# Designing a minibinder against an Arcobacter CZB domain

A tryptophan stands out on the helical face of this target, a CZB domain-containing protein from an unclassified Arcobacter. Our starting binder lays two helices across that face.

Target sequence: MFTLNKLKLDHINFKDTNYKELDSKTIWQVKSEKECNLGKWIIEQETNNQKFTKTENWKHLKEVHFNVHNGVQNIINYNANGEVSQMLSTSLNIDKAISEVFWTIQKTKRENS

Starting binder, 63 residues: MSEEDDDEELEEEAREEIKRALKKIEEIVKSLAKSGNTDKAKYYLYLLMKNFDYYMKEIIKKL

Backbone model:
């Protein structure tokens, strides 16, 4: 429970950290989905052959987790190029993906209990 | 009612609350896109971020 709650919050913090630098109007590379704590945890569970890693819920978790990292990179790129309309739609998609990361983790907990 | 049943009810309520918050954000984004009002788009992006992050953090505390 406690560790999972920390993993759920990490991507809110990941978004906030990168959004604070948008005023620079520069392009930088965000951490990949494999380099964050959730990504490391995912790799660990798959390496351990956990039963819950073989579900459609797990497949969805990996997809939406990647979408958070890719979305934040896209916002950085759009902001540097002045593509404000695309920044707005991308921000919505990031928040939807963050919500889905949270819910797929909650479902993983229920399926593993 | 068991603790597991109470947790499922709390999660369903939280899911609906997050869905409503995302729907409100979607409506604002669509309105800004239609109006072509990009002059304050960064300001609205920041406000939407703060509101959603607050909702998520408060909901996660309850679960």
């Amino acid at each position: 429970m406690f560790t999972l709650n920390k993993l759920k919050l990490d991507h809110i913090n990941f978004k906030d950290t990168n959004y604070k630098e948008l005023d620079s109007k520069t392009i930088w590379q965000v951490k990949s989905e494999k380099e964050c704590n959730l990504g490391k945890w995912i790799i660990e569970q798959e390496t351990n052959n956990q039963k819950f890693t073989k579900t459609e819920n797990w497949k969805h978790l990996k997809e939406v987790h990647f979408n958070v990292h890719n979305g934040v990179q896209n916002i950085i790129n759009y902001n540097a190029n002045g593509e404000v309309s695309q920044m707005l739609s991308t921000s919505l998609n990031i928040d939807k993906a963050i919500s889905e990361v949270f819910w797929t983790i909650q479902k993983t907990k229920r399926e593993n209990s | 009612m068991s603790e597991e049943d109470d947790d499922e009810e709390l999660e369903e309520e939280a899911r609906e609350e997050i869905k409503r918050a995302l729907k409100k954000i979607e409506e604002i984004v669509k309105s800004l896109a239609k109006s072509g009002n990009t002059d304050k788009a960064k300001y609205y992006l920041y406000l939407l971020m703060k509101n959603f992050d607050y909702y998520m953090k408060e909901i996660i505390k309850k679960l």

Every structure and binding outcome here comes from prediction, with nothing measured. Each variant is built from and compared with the parent sequence, meaning the best design so far.

## R15L, L22Q and K42R

The predicted effect of R15L, L22Q and K42R is negative. In the parent, binder R15 rests on that tryptophan, target W103, binder L22 meets target D95 and K96, and binder K42 sits near the like-charged target K25. The variant cannot be placed reliably, so its contacts offer no explanation.

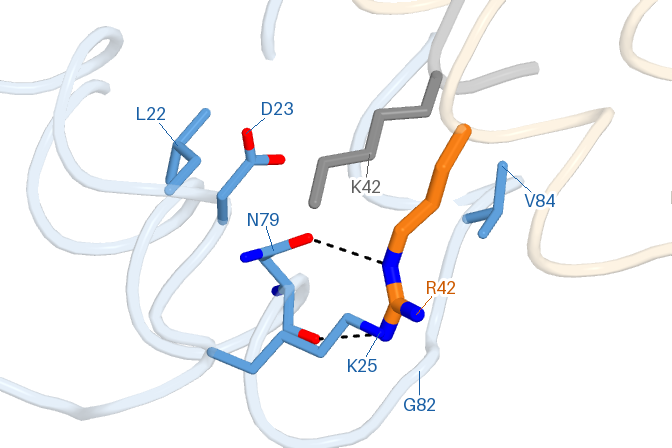
K42R near target D23, K25 and N79, with the old side chain gray, the new one orange and target residues blue. Throughout, dashed lines are the polar contacts of just the one model drawn; the description keeps to bonds found in a majority of the models.

## M49H and I60Y

Together, M49H and I60Y have a positive predicted effect. Binder H49 keeps methionine's packing against target K15 and Y19 and adds a hydrogen bond to K15. Binder Y60 keeps isoleucine's contacts with target K8, L9 and F102 and also hydrogen-bonds to N5.

Both rings can pack while offering a polar group, which plausibly suits these partly polar surroundings. Both changes enter the parent sequence.

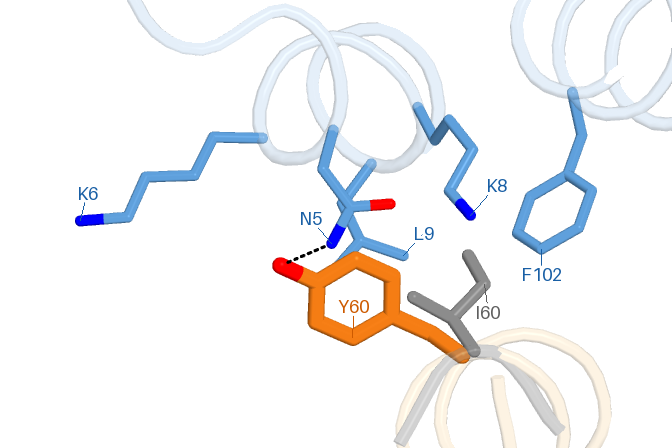
I60Y beside target N5, K8, L9 and F102.

## K42R and K50R

The predicted effect of K42R with K50R is neutral. Binder R42 remains near target K25 but gains a salt bridge to D23 and a hydrogen bond to N79. Binder R50 loses the bridge that lysine made to target D16. Gain and loss may cancel, and the parent stays.

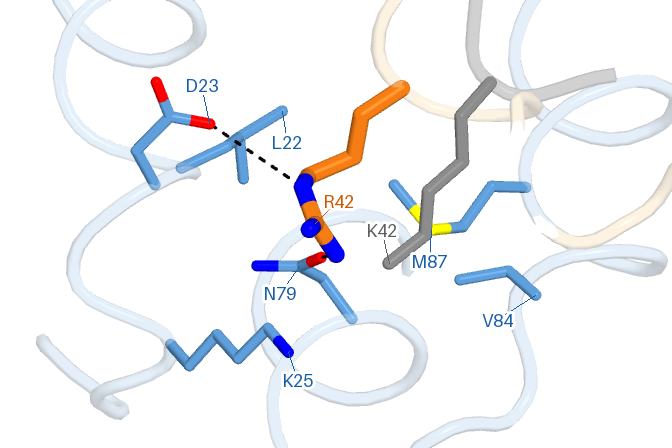
K42R among target L22, D23, K25 and N79.

## D7E and L45F

D7E and L45F give a strongly positive predicted effect. Binder L45 touched target M87 and L88, whereas phenylalanine reaches target Y19, L22, I75, M87 and S91. The larger ring appears to fill a mostly hydrophobic pocket, and nearby binder K42 and Y46 now engage target D23.

Binder D7 only grazed target R110, and E7 has no lasting contact. That makes F45 the likelier contributor, though it is not tested alone. Both changes are carried forward.

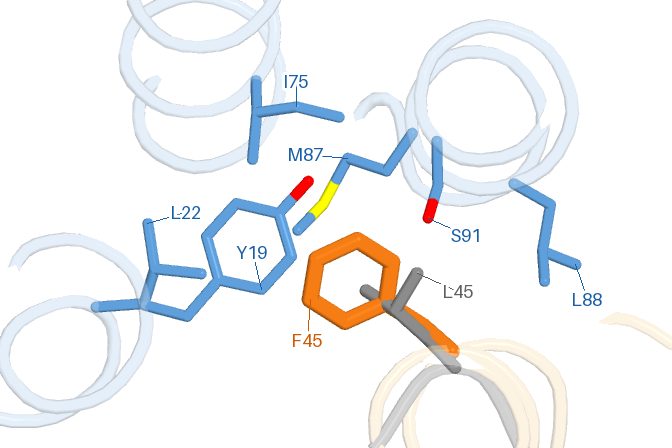
L45F surrounded by target Y19, L22, I75, M87, L88 and S91.

## Y46Q and M56R

For Y46Q with M56R, the predicted effect is negative. Binder Q46 exchanges tyrosine's hydrogen bond to target D23 for one to the Y19 backbone. Binder M56 lay against target I12 and F102. Arginine leaves F102, bonds to target D95 and S99, and approaches the positive K15.

The new polar bonds may not repay the cost of putting a charge among hydrophobic residues. The parent is kept.

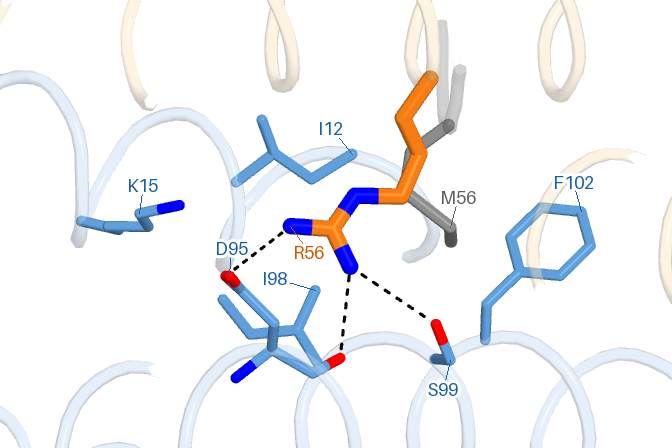
M56R with target I12, K15, D95, S99 and F102.

## A41L and K42S

A41L and K42S come out neutral in predicted effect. Binder L41 touches target V84 just as alanine did. Binder S42 gives up the salt bridge to target D23 but still hydrogen-bonds to N79, suggesting that the bridge is dispensable. Neither change is adopted.

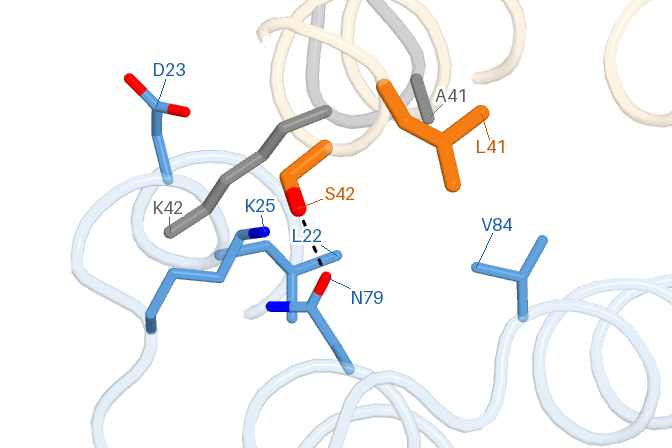
K42S and A41L near target D23, N79 and V84, with the old binder laid onto the new pose.

## Y44H and I59Y

Y44H with I59Y has a strongly negative predicted effect. Binder Y44 only brushed target L88, and histidine finds no steady partner. Binder I59 sat against target F102, a contact that tyrosine fails to keep, while neighbouring Y60 loses its bond to target N5.

A bulkier ring may fit poorly here, although these modest losses do not fully explain the drop. The parent stands.

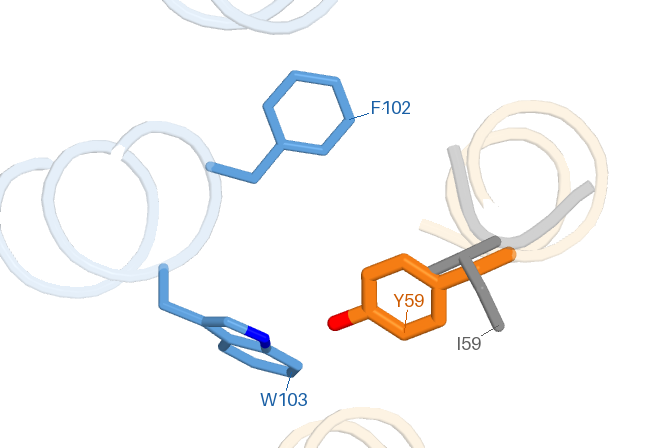
I59Y next to target F102 and W103.

## E26K and K57I

The predicted effect is strongly negative for E26K with K57I. Binder E26 leaned on target L92, while lysine makes no stable contact. Binder K57 skimmed target L9, I12 and N13, and isoleucine holds none of them.

Elsewhere, hydrogen bonds to target D23 and D16 disappear. Reversing a charge near target K96 could be unfavourable, but the contacts leave the cause open. Both changes are dropped.

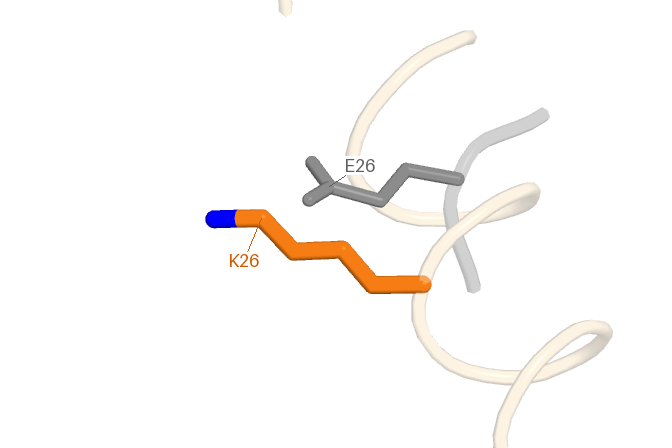
E26K with the old binder laid onto the new pose and no target residue close enough to draw.

## F52N, D53E and Y60F

Combining F52N, D53E and Y60F makes the predicted effect strongly negative. Binder N52 hydrogen-bonds to target D95 but loses the ring's packing against I98. Binder E53 loses aspartate's salt bridge to target K15 and remains near the acidic D16. Binder F60, lacking a hydroxyl, cannot bond to target N5.

The pose also shifts, separating binder E11 from target Q106 and R110. No one change can be blamed, and the parent is retained.

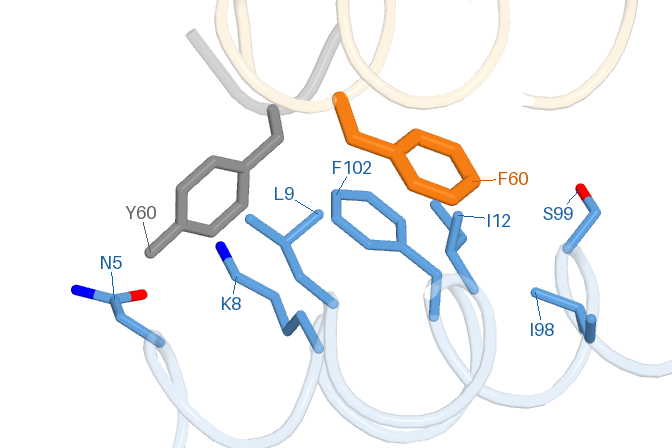
Y60F near target N5, K8, L9, I12 and F102.

## I18V and F45M

I18V and F45M produce a strongly negative predicted effect. The shorter binder V18 loses isoleucine's contact with target W103 and merely grazes S99. Binder M45 still meets target Y19, M87 and S91 but no longer reaches L22 or I75. A flexible chain probably fills this pocket less well than a broad ring. The parent stays.

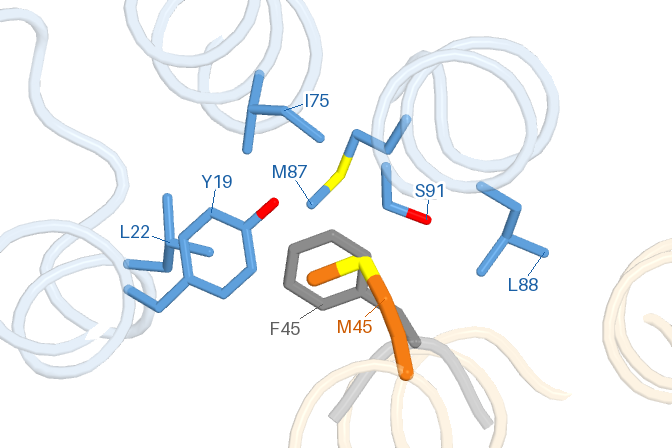
F45M amid target Y19, L22, I75, M87 and S91.

## F45A and M56L

With F45A and M56L, the predicted effect is negative. Binder A45 all but vacates the pocket, just brushing target L88. Binder L56 keeps target F102 but trades I12 for S99.

Lost hydrophobic packing is a reasonable explanation, though the contacts do not show why this variant suffers less than the one with M45. It is set aside.

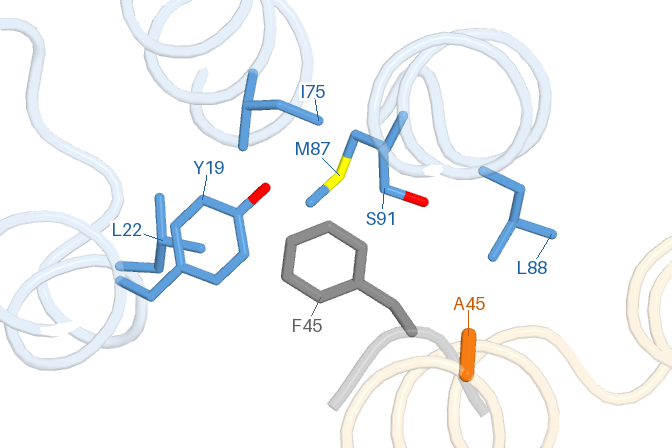
F45A facing target Y19, L22, I75, M87 and L88.

## E8R and F45W

The predicted effect of E8R and F45W is about neutral. Binder W45 keeps phenylalanine's partners, adds target L88 and hydrogen-bonds to the M87 backbone. Binder position 8, previously without a steady partner, now bridges to target E100 and rests on W103.

However, the pose shifts and binder E11 loses target Q106 and R110, perhaps offsetting those gains. The pocket seems to accept a larger aromatic, but the parent is unchanged.

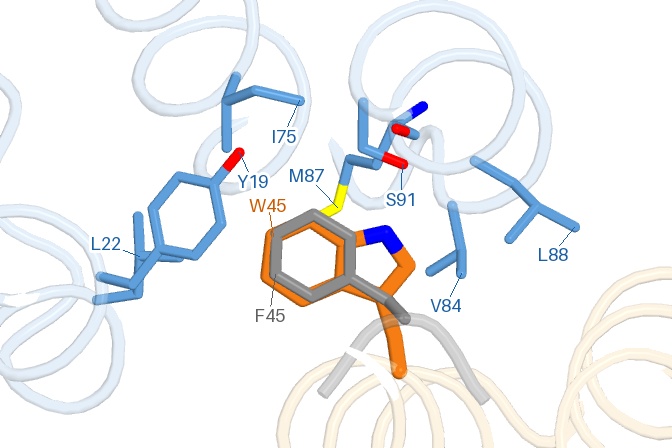
F45W among target Y19, L22, I75, M87, L88 and S91.

## E26M and L48Y

E26M plus L48Y is strongly negative in predicted effect. In the parent, binder E26 touches target L92, and binder L48 only skims target L88. No dependable binding arrangement emerges for the variant, so the cause cannot be read from contacts. Neither change is kept.

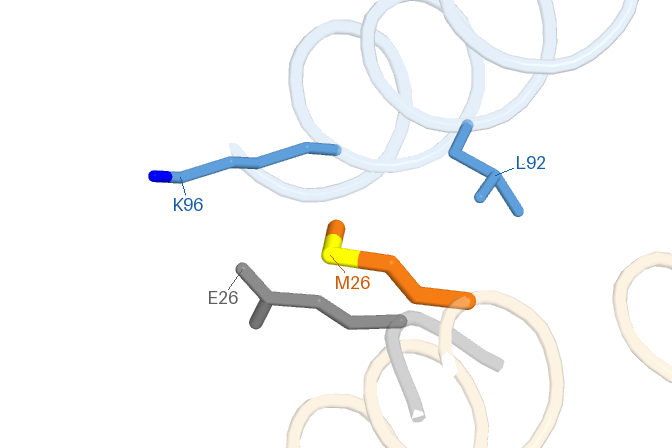
E26M near target L92 and K96.

## R15H and L63V

R15H and L63V have a negative predicted effect. Binder H15 still touches target W103 but loses arginine's salt bridge to E100. At the binder's C terminus, valine loses leucine's contacts with target F102 and W103. Both replacements are shorter, so reach may matter around this aromatic patch. The parent remains.

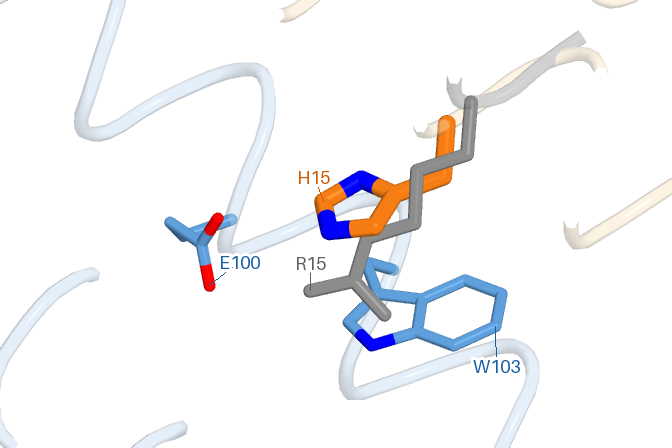
R15H beside target E100 and W103.

## E26F, F52L and K57G

Taken together, E26F, F52L and K57G yield a negative predicted effect. Binder F26 adds target L88 to the existing L92 contact, but binder L52 loses target I98 and only grazes K15 and D95. Binder G57 stays as marginal a contact as lysine was, and glycine tends to destabilize helices.

The pose moves, again costing binder E11 its partners. Extra packing at one position apparently does not compensate, and all three changes are discarded.

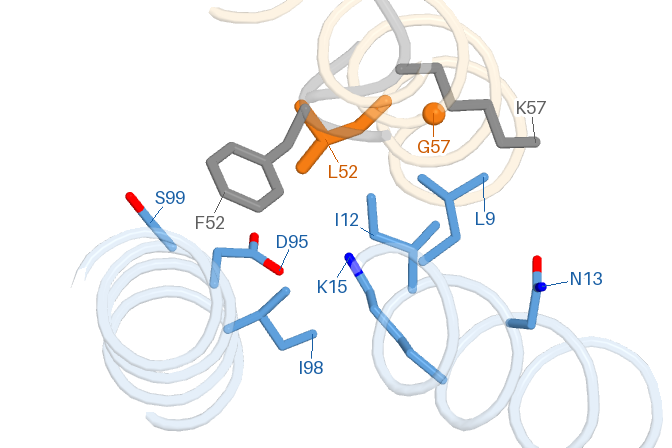
F52L and K57G with target L9, I12, K15, D95 and I98.

## I18V, I25H and A33I

For I18V, I25H and A33I, the predicted effect is positive. Binder V18 and H25 retain only faint contact with target W103 and L92, respectively, where the isoleucines packed. Binder I33 reaches target S85, which alanine did not, while binder L32 and A41 settle against target L88 and T38 against V84.

Closer packing at this end may outweigh the losses, though no change is isolated. I18V is evidently tolerable here, which points toward F45M in the earlier pairing. All three changes join the parent sequence.

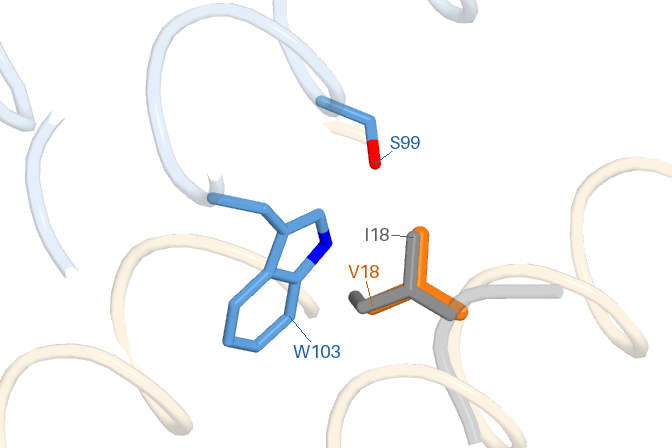
I18V next to target S99 and W103.

## E11K, E26G and F52H

A strongly negative predicted effect follows E11K, E26G and F52H. Binder K11 loses glutamate's hydrogen bond to target Q106 and salt bridge to R110, as expected when a positive charge faces arginine. Binder G26 scarcely meets target L92, and binder H52 gives up target I98 and S99, only brushing D95. Any of these could contribute, and the parent is kept.

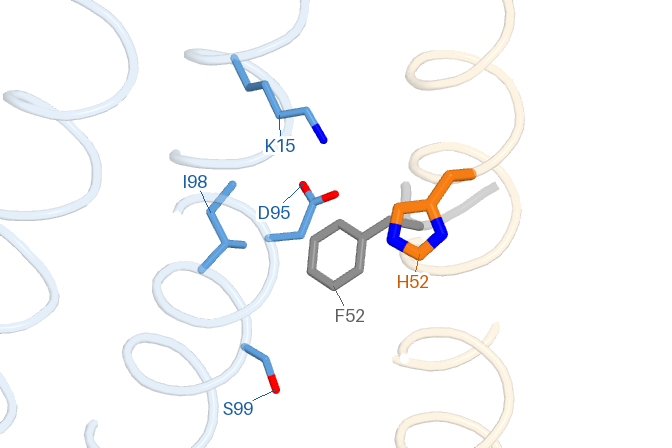
F52H near target K15, D95, I98 and S99.

## T38K and K42R

T38K with K42R leaves the predicted effect neutral. Binder K38 loosens threonine's contact with target V84. Binder R42 picks up V84 and a hydrogen bond to target N79, while still sitting near K25. This edge of the interface seems permissive, and neither change is taken up.

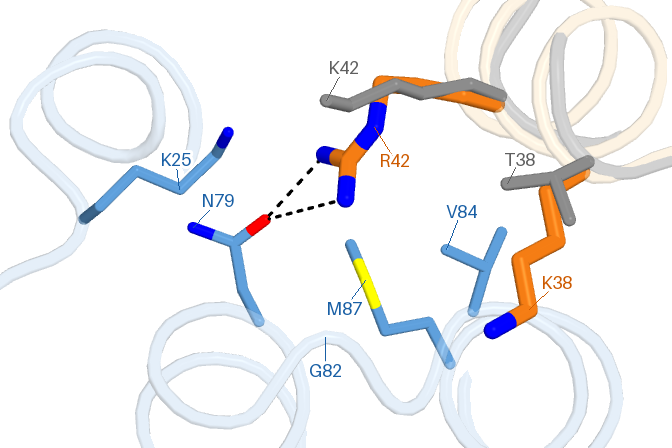
K42R and T38K near target K25, N79, G82 and V84.

## E11K and F45P

The predicted effect of E11K with F45P is strongly negative. The variant has no trustworthy placement on the target. By inference, binder K11 removes the acidic partner of target R110, while proline takes the ring out of the Y19 pocket and probably disrupts the binder's second helix. The parent stands.

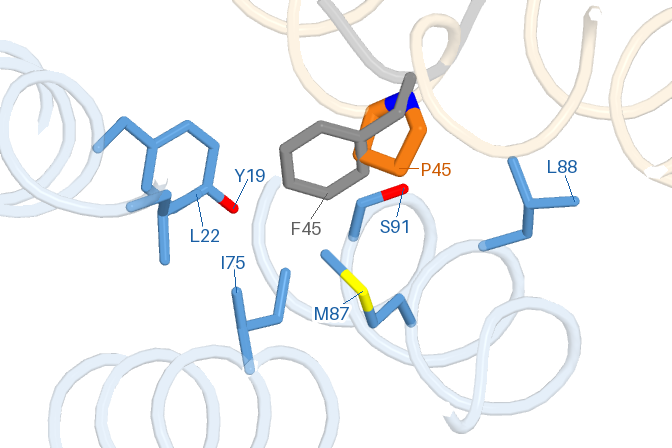
F45P facing target Y19, L22, I75, M87 and S91.

## What this target wants from a binder

The best design carries D7E, I18V, I25H, A33I, L45F, M49H and I60Y. Its predicted binding is far better than that of the starting binder, and its interface is modelled with confidence.

Final binder: MSEEDDEEELEEEAREEVKRALKKHEEIVKSLIKSGNTDKAKYYFYLLHKNFDYYMKEIYKKL

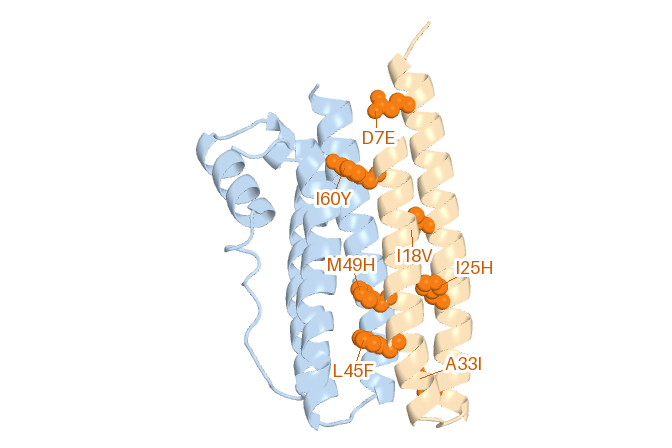
The whole final complex, with the target pale blue, the binder pale orange and side chains that differ from the start as orange spheres.

Most variants combine changes whose effects cannot be separated, but the predictions favor a large aromatic at binder position 45, in the pocket formed by target Y19, L22, I75, M87 and S91. Phenylalanine fits, and tryptophan appears tolerated. Along the same helix, they favor binder F52 against target I98, hydrophobic M56, I59 and L63 around target F102, and rings with polar groups at binder positions 49 and 60.

On the first helix, they favor acidic E11 opposite target R110, long, basic R15 spanning target E100 and W103, and nonpolar packing from binder positions 29, 32 and 33 against target L88 and S85. Binder position 42 accepts varied polar side chains.

The predictions argue against shrinking the rings at binder positions 45 and 52, placing a positive charge at 11 or 56, or putting proline in the helix. Every variant replacing binder E26 also fares worse, so it is best retained even though its role is unclear.